Designing an antibody Fv against a helix-turn-helix transcriptional regulator from Eubacteriales

Target sequence: MISYKPLWKLLIDHNMTKTDLQRAIKCSSNTIGKMTRGETISMKNLIEICELFNCQLSDIAIIENDKKIIEND

Starting Fv, with VH and VL each numbered sequentially: VH: QVQLQQPGAELVKPGASVKLSCKASGYTSIRYVLNWVKQRPGQGLEWIGNIYAHFLFINYNERFKSKATLTVDTSSSTAYMQLSSLTSDDSAVYYCARLEQGNLEGFYWGQGTLVTVSA VL: EIVMTQAAPSVPVTPGESVSISCRSSKSLLLSTGHNDLYWFLQRPGQSPQLLIYRASERASGVPDRFSGSGSGTAFTLRISRVEAEDVGVYYCLQMSVLQDTFGAGTKLELK

Here is the predicted structure of the unmutated complex.
Amino acid sequence: MISYKPLWKLLIDHNMTKTDLQRAIKCSSNTIGKMTRGETISMKNLIEICELFNCQLSDIAIIENDKKIIEND
Amino acid sequence: QVQLQQPGAELVKPGASVKLSCKASGYTSIRYVLNWVKQRPGQGLEWIGNIYAHFLFINYNERFKSKATLTVDTSSSTAYMQLSSLTSDDSAVYYCARLEQGNLEGFYWGQGTLVTVSA
Amino acid sequence: EIVMTQAAPSVPVTPGESVSISCRSSKSLLLSTGHNDLYWFLQRPGQSPQLLIYRASERASGVPDRFSGSGSGTAFTLRISRVEAEDVGVYYCLQMSVLQDTFGAGTKLELK
């Protein structure tokens, strides 16, 4: 199951809203909605997000399993 | 290998506009961020804004929103900053710079353009 | 708005001594990725700035190991051991984010 929690934290780090992200990479509101609901999006959109932040896929999304993820921020 | 070419000087009159150029060479990708920076004589560096060339996504320092306009012409690999309604406070060196936070080798500065606003 | 503060406008130094230059931010620069998005630049007289330290602690290519960066969150230090004449200039810290970059006011390193 994919989680975009890393992306949401990265937006906070940059003082960005989800609307700022949508406008920057010019994606649809449906794409933002899919990420909010934890649904898959196109690899193109993932690449564009990584290009915006100059980061890797693992910096914006992780795979969650049955075990709880412990975060130290 | 990456170079950002700026004209050395521009002499302009108060009230006029000037369009400063920044020509990139040696780039292997159109995926880049250009920053514009002002430095008055003997003063520090002030960030004006950036442009994400491949997204055409532009951000300004609030202090410069009514002064500066950032554009890019991808066909000539040239970024521009237009400064409007020039006053003596606008006399400065203006740098363009590639400042790329995810790439240690992605930091390059132009030589700067000295803008002199003189009656 | 992120404010970057370099409290010392200048630091006099004798060649061979070590110095530290401080930079503070009004907001934590420690990204959720684990990186501090803080950069150090040197501007020598009559030249464009050049990168010294990337992400608070990594030296840029060709930068001598007598330059080191440390700190995290809101407080950062550039250390120069055994200062040489070529180190004269103004040192700037910079924070970067997608929407905004902010320079500190600069700290001038002067030979006594």
């Amino acid at each position: 199951m994919i989680s975009y929690k890393p992306l949401w934290k990265l937006l906070i780090d940059h003082n960005m809203t989800k609307t700022d992200l949508q406008r920057a990479i010019k994606c649809s509101s449906n794409t933002i909605g899919k990420m909010t609901r934890g649904e898959t999006i196109s690899m193109k959109n993932l690449i564009e997000i990584c290009e915006l932040f100059n980061c890797q896929l693992s910096d914006i999304a992780i795979i969650e399993n049955d075990k709880k993820i412990i975060e130290n921020d | 290998q990456v170079q950002l070419q700026q004209p050395g000087a521009e002499l302009v009159k108060p009230g006029a506009s000037v369009k400063l150029s920044c020509k990139a060479s040696g780039y292997t990708s159109i995926r880049y961020v250009l920053n514009w920076v002002k430095q008055r004589p003997g003063q520090g560096l002030e960030w004006i804004g950036n442009i994400y060339a491949h997204f055409l996504f532009i951000n300004y320092n609030e202090r410069f929103k009514s002064k500066a306009t950032l554009t890019v012409d991808t066909s000539s690999s040239t970024a521009y900053m237009q400064l409007s309604s020039l006053t003596s406070d606008d006399s400065a060196v203006y740098y363009c710079a590639r400042l790329e936070q995810g790439n240690l080798e992605g930091f390059y500065w132009g030589q700067g353009t000295l803008v002199t606003v003189s009656a | 708005e992120i404010v970057m503060t370099q409290a010392a406008p200048s630091v006099p130094v004798t060649p061979g001594e070590s110095v530290s230059i401080s930079c503070r931010s009004s907001k934590s620069l420690l990204l959720s990725t684990g990186h501090n998005d803080l950069y150090w630049f040197l501007q020598r007289p009559g030249q464009s700035p050049q990168l010294l330290i990337y992400r608070a602690s990594e030296r840029a290519s060709g930068v001598p190991d007598r330059f080191s960066g440390s700190g995290s969150g809101t407080a950062f230090t550039l250390r120069i051991s055994r200062v040489e004449a070529e180190d004269v200039g103004v040192y700037y810290c910079l924070q970067m984010s997608v929407l905004q970059d902010t320079f500190g006011a600069g700290t001038k390193l002067e030979l006594k």

All structures and outcomes described here are model predictions, and none comes from an experiment.

1. What happens when the starting design takes VH H54K, F55W and N103V? Prediction: The modelled interaction gets stronger, and this becomes the working design. In CDR-H2, VH H54 only grazes target E51, whereas lysine forms salt bridges with target E48 and E51. VH W55 keeps the phenylalanine's contacts with target I25, K26, E48, E51 and L52 and adds A24. VH V103 makes no lasting contact. Complementary charge and a broader ring plausibly help, though their effects are not separated.

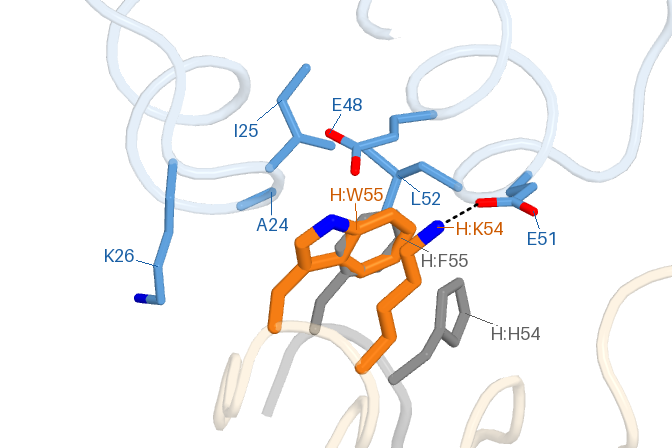
VH F55W and H54K beside target A24, I25, K26, E48, E51 and L52, with old side chains gray, new ones orange and target residues blue. Dashes in these pictures mark polar contacts in a single prediction; the text counts only contacts that most of the models share.

2. How does the working design respond to VL T33V and L99Y? Prediction: It ranks far lower with them, so neither is kept. VL T33 originally rests against target D59, and VL L99 against target M16. The variant has no reliable modelled placement, so its contacts cannot explain the drop.

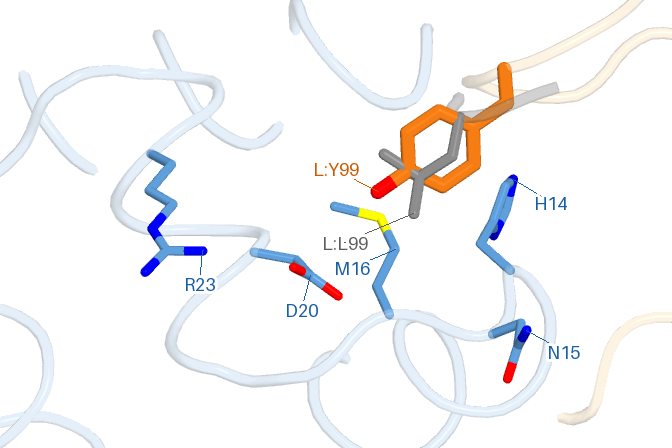
VL L99Y near target H14, N15, M16, D20 and R23.

3. What if VL L99Y is paired with VH G102R? Prediction: The pair underperforms in silico and is discarded. Tyrosine meets target M16 as leucine does. At VH 102, a faint touch on target N54 becomes a faint touch on E51, with no salt bridge. Both replacements seem to add bulk for little return.

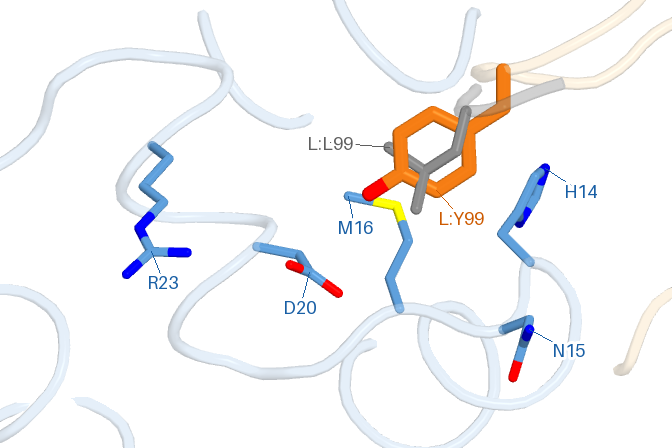
VL L99Y with target H14, M16, D20 and R23 around it.

4. What do VH Q101L and G102L do in CDR-H3? Prediction: They are advantageous and join the working design. VH 101 trades a hydrogen bond to the target E51 backbone for contact with N54. VH L102 lies against target E51 and N54 and hydrogen-bonds to N54 through its own backbone, where glycine hardly reaches. Even polar side chains have carbon portions, and covering these may explain the gain.

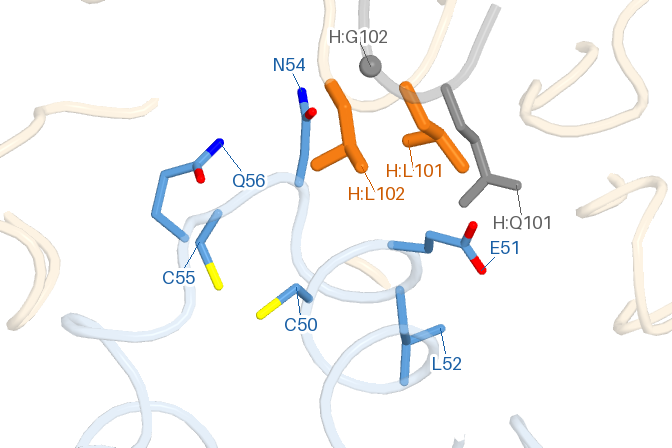
VH G102L and Q101L beside target C50, E51, L52, N54 and C55.

5. How do VH I58T, VH G106N and VL L99M fare? Prediction: The variant scores above the working design and replaces it. VL M99 keeps the contact with target M16 and extends to D20, perhaps because methionine is long and flexible. VH T58 just brushes target R23, and VH 106 stays out of contact. Elsewhere, VH L101 shifts from target N54 to E51, while VH L104 and VL R55 engage N54, so the benefit may be partly indirect.

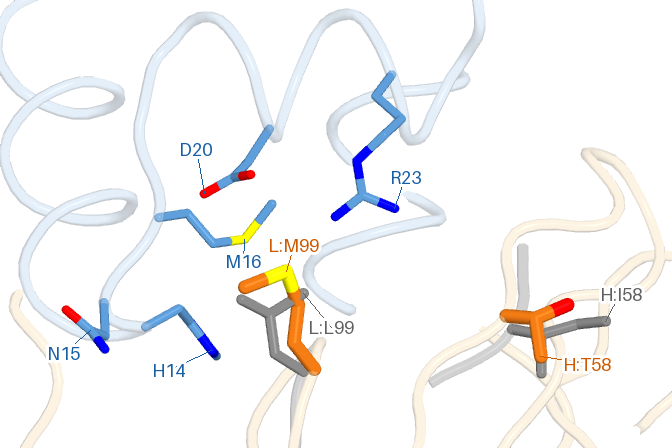
VL L99M and VH I58T, shown with target M16, D20 and R23.

6. What follows from VH Y52H and T58P? Prediction: The modelled interaction gets much weaker, and both are dropped. VH Y52 sits against target L52, which the smaller, more polar histidine scarcely reaches. Proline loses threonine's slight touch on target R23 and restricts the backbone. Either lost hydrophobic contact or a strained CDR-H2 could be responsible.

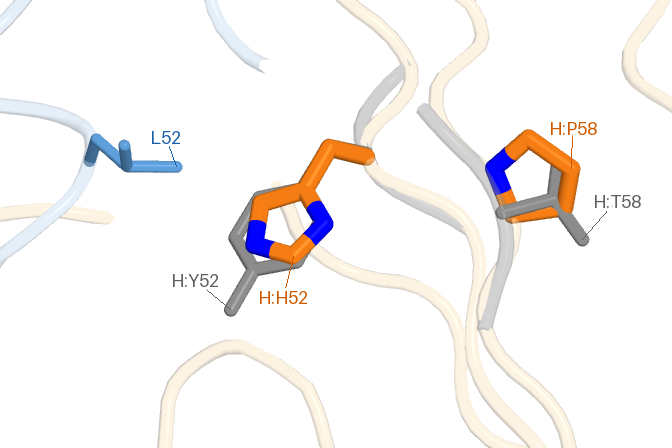
VH Y52H and T58P, shown with target L52.

7. Where does a variant with VH L101I, VL D37Y and VL S97I rank? Prediction: Far lower than the working design, which stays. VH 101 still meets target E51, and VL 97 still meets target H14. VL 37 exchanges a marginal touch on H14 for one on target F53. However, VH R31 and L102 both lose contact with E51, suggesting that the new shapes disturb their neighbours.

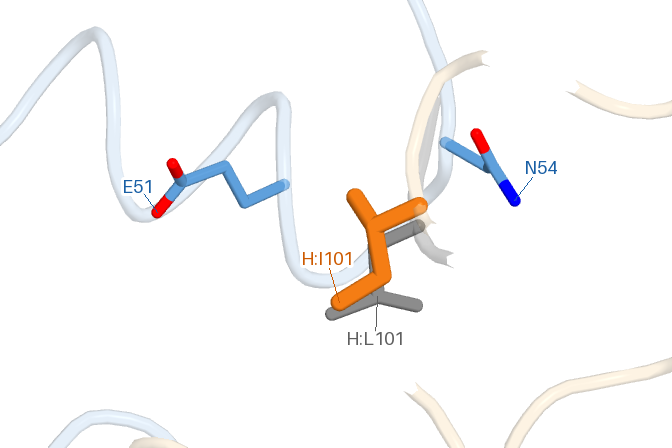
VH L101I next to target E51 and N54.

8. What is the effect of VH L102S with VL T33N? Prediction: The combination is highly damaging and is not kept. Serine gives up leucine's contact with target E51 and the backbone hydrogen bond to N54, and VH L101 also leaves E51. VL N33 retains target D59 but loses L10, which threonine reaches in the working design. Both sites give up nonpolar contact, a likely cost.

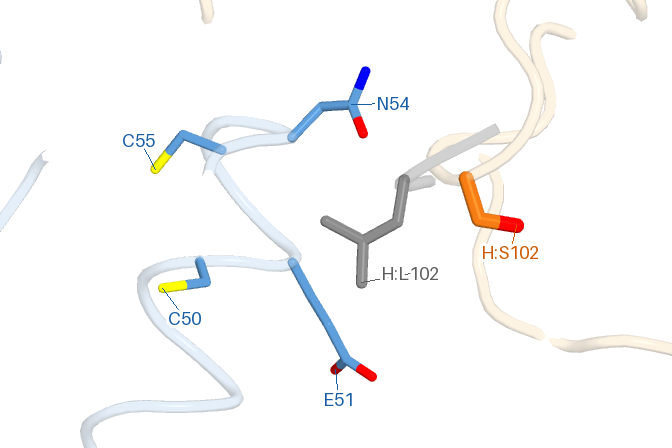
VH L102S near target C50, E51, N54 and C55.

9. How do VH L99H, VH L101R and VL S97Y perform together? Prediction: They underperform badly in silico and are set aside. VH R101 replaces leucine's contact at target E51 with hydrogen bonds involving E51, L52 and N54. VL Y97 moves from lying against target H14 to hydrogen-bonding with D13 and H14, while VL V98 loses its backbone bond to H14. VH 99 remains out of contact. Added hydrogen bonds need not help, since polar groups must shed water to form them.

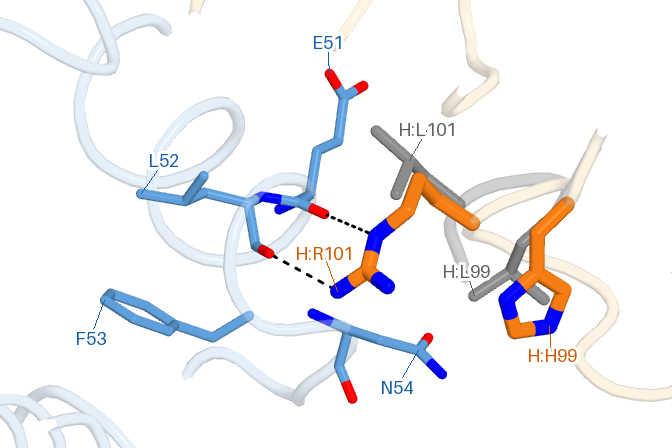
VH L101R and L99H, shown with target E51, L52, F53 and N54.

10. What comes of VH L99Y, VL R55N and VL S97T? Prediction: They are tolerated with no clear gain, so the working design is unchanged. Threonine preserves serine's contact with target H14, and VH Y99 comes only just within reach of target N54. VL N55 loses arginine's hydrogen bond to the N54 backbone, which therefore looks dispensable in this combination.

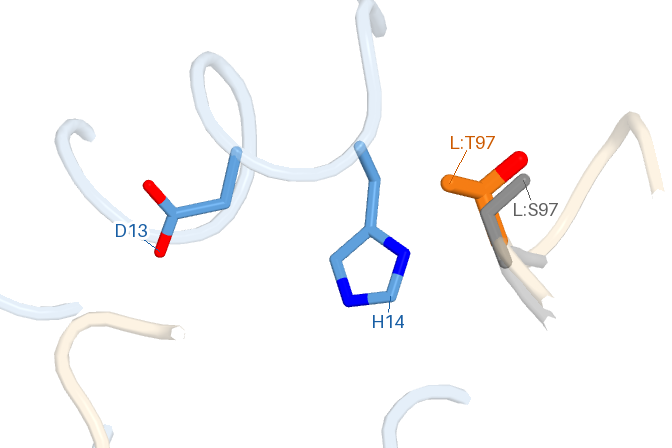
VL S97T beside target D13 and H14.

11. What if VH L101R comes with VH E100L? Prediction: This variant scores below the working design and is left behind. Arginine again bonds to the backbone of target E51 and L52, without a salt bridge. VH 100 loses its slight touch on target N54, and VH L102 loses E51. These polar bonds appear to be a poor substitute for the leucines covering E51.

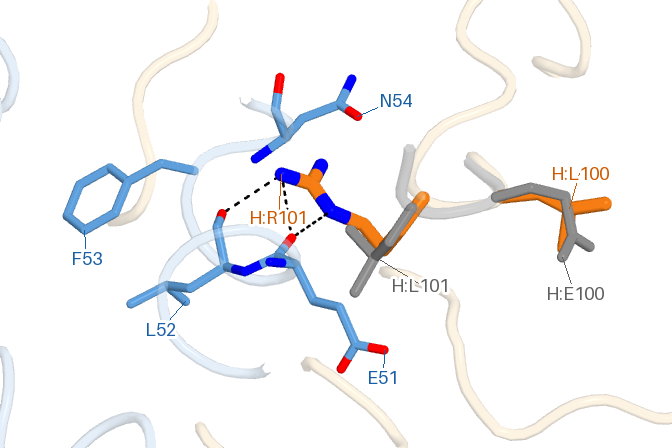
VH L101R and E100L near target E51, L52, F53 and N54.

12. How does the design take VH L101F and L102D? Prediction: The modelled interaction gets weaker, so both leucines stay. Phenylalanine maintains contact with target E51. Aspartate keeps the backbone hydrogen bond to target N54 but loses leucine's side-chain contacts with E51 and N54. It also brings negative charge near a glutamate, which is probably unfavorable.

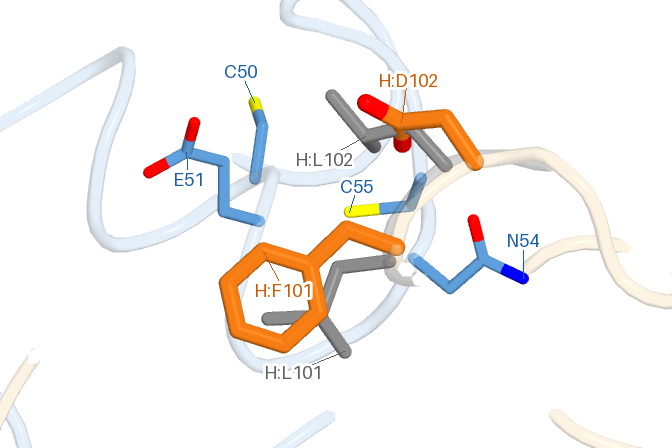
VH L102D and L101F beside target C50, E51, N54 and C55.

13. What is the outcome of VH Y52V, VH L102M and VL S32G? Prediction: The variant ranks much lower and is discarded. Methionine reproduces leucine's contacts with target E51 and N54, which casts suspicion on the other replacements. Valine, like histidine earlier, hardly reaches target L52, and nearby VH W55 loses E51. VL G32 keeps a backbone hydrogen bond to target D13 but lacks serine's hydroxyl for the side-chain bond.

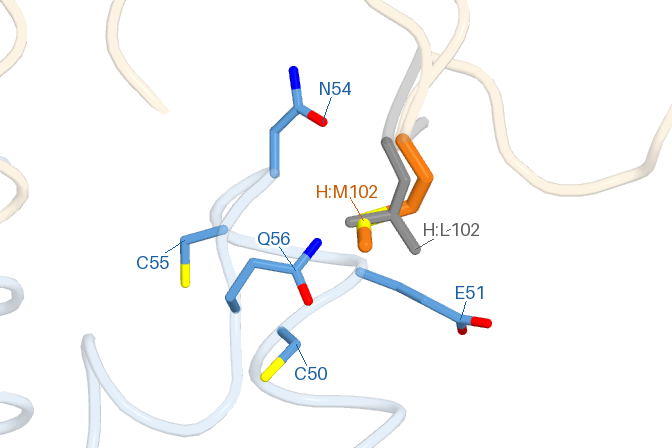
VH L102M with target C50, E51, N54, C55 and Q56.

14. What do VH T58I, VH F107Y and VL S57T bring? Prediction: The variant scores about level with the working design and is not adopted. None of the new side chains contacts the target steadily, and of the old ones only VH T58 brushes target R23. Restoring isoleucine at no evident cost suggests that threonine contributes little to the gain in trial 5.

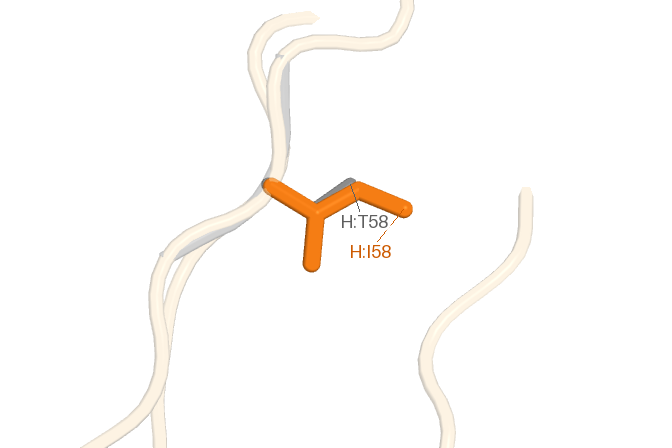
VH T58I, with no target residue close enough to be drawn.

15. How do VH W55Y, L101Y and L104H compare with the working design? Prediction: They underperform in silico and are not carried forward. VH Y55 gains a hydrogen bond to target E48 and still touches I25 and K26, but loses A24, E51, L52 and the backbone bond to K26. VH Y101 adds target N54 to its E51 contact, while VH H104 loses leucine's contact with N54. Reduced coverage at VH 55 is a plausible cause, though not an isolated one.

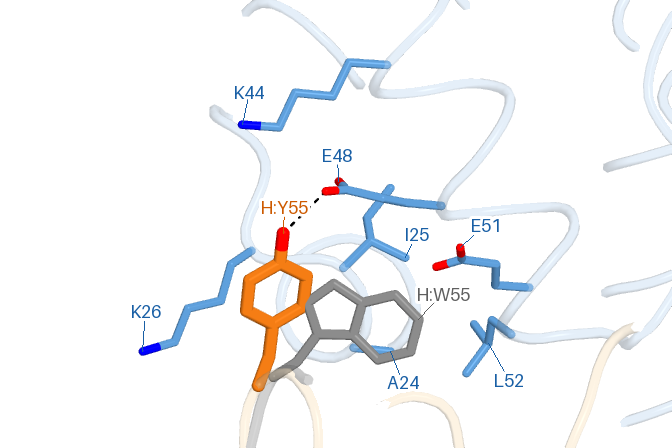
VH W55Y near target A24, I25, K26, E48, E51 and L52.

16. What happens with VH R31V, F57Y and L99N? Prediction: The modelled interaction is essentially unchanged, and the working design stands. Valine meets target E51 as arginine does, so positive charge at VH 31 seems unnecessary here. VH Y57 keeps an aromatic ring against target A24 and exchanges R23 for L52. VH 99 makes no lasting contact before or after.

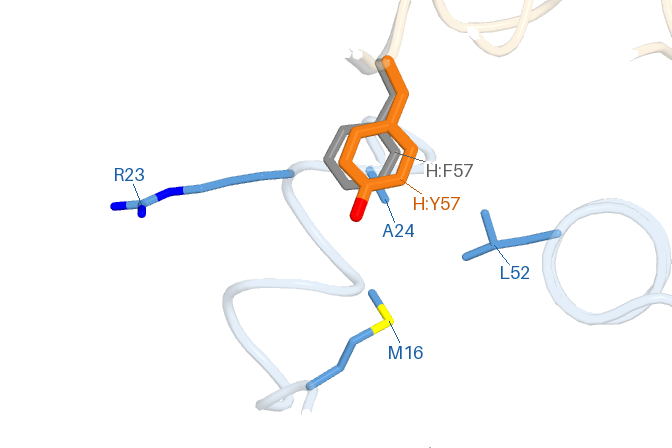
VH F57Y beside target M16, R23, A24 and L52.

17. What about VH R31N with F57K? Prediction: The pair is severely damaging, and neither is retained. VH N31 hydrogen-bonds to target E51 where arginine lies against it. VH K57 keeps target A24 but loses R23, whose positive charge it may repel. Comparison with trial 16 suggests that an aromatic ring at VH 57, nonpolar contact at VH 31, or both are valuable.

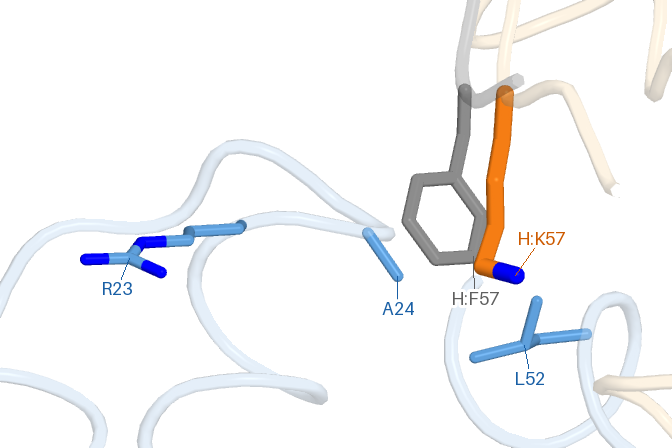
VH F57K near target R23, A24 and L52.

18. How do VL D37E and S97G fare? Prediction: Both together are tolerated, without displacing the working design. VL 37 loses its marginal touch on target H14, and glycine at VL 97 only skims H14. VL V98 also loses its backbone bond to H14, while VL L31 gains target L10. This edge of the interface seems able to absorb small losses.

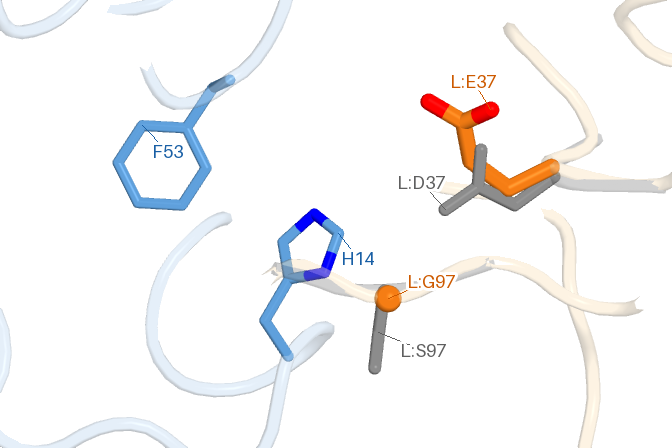
VL S97G and D37E beside target H14 and F53.

The best design overall is the one from trial 5, which far outperforms the start in silico and has a confidently predicted interface. It carries VH H54K, F55W, I58T, Q101L, G102L, N103V and G106N, together with VL L99M.

Final sequence: VH: QVQLQQPGAELVKPGASVKLSCKASGYTSIRYVLNWVKQRPGQGLEWIGNIYAKWLFTNYNERFKSKATLTVDTSSSTAYMQLSSLTSDDSAVYYCARLELLVLENFYWGQGTLVTVSA VL: EIVMTQAAPSVPVTPGESVSISCRSSKSLLLSTGHNDLYWFLQRPGQSPQLLIYRASERASGVPDRFSGSGSGTAFTLRISRVEAEDVGVYYCLQMSVMQDTFGAGTKLELK

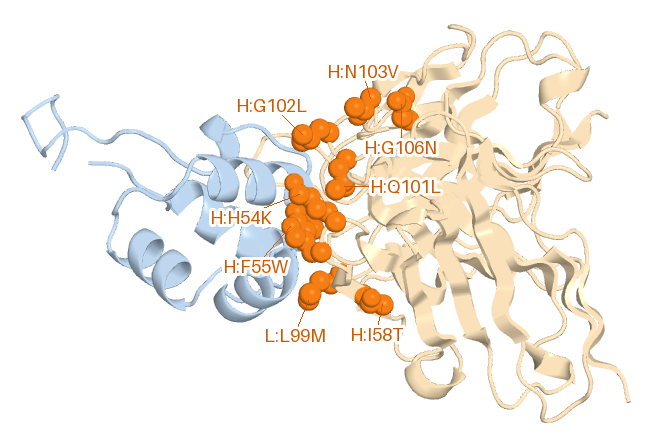
The whole final complex, with the target pale blue, the binder pale orange and side chains that differ from the start as orange spheres.

What does this target want from a binder? Replacements were always tested in groups, so preferences at single positions are inferences. Around target A24, I25, E48, E51 and L52, the predictions favor an aromatic CDR-H2: tyrosine at VH 52, tryptophan at VH 55, and phenylalanine or tyrosine at VH 57. Lysine at VH 54 complements the acidic E48 and E51. Over target E51 and N54, they favor leucines at VH 101 and 102, supported by VH L104.

In the light chain, the favored design has VL K27, L31 and S32 engaging target D13, and VL T33 against target L10 and D59. VL V98, never varied, spans target H14, M16, L52 and F53, while flexible VL M99 reaches M16 and D20. There appears to be more freedom at VH 58, VH 107, VL 55 and VL 57.

The predictions argue against smaller side chains at VH 52, lysine at VH 57, arginine at VH 101, polar or charged residues at VH 102, and tyrosine at VL 99. They favor keeping VL T33 and keeping VL 97 small. Above all, they favor preserving close nonpolar contact over trading it for extra hydrogen bonds.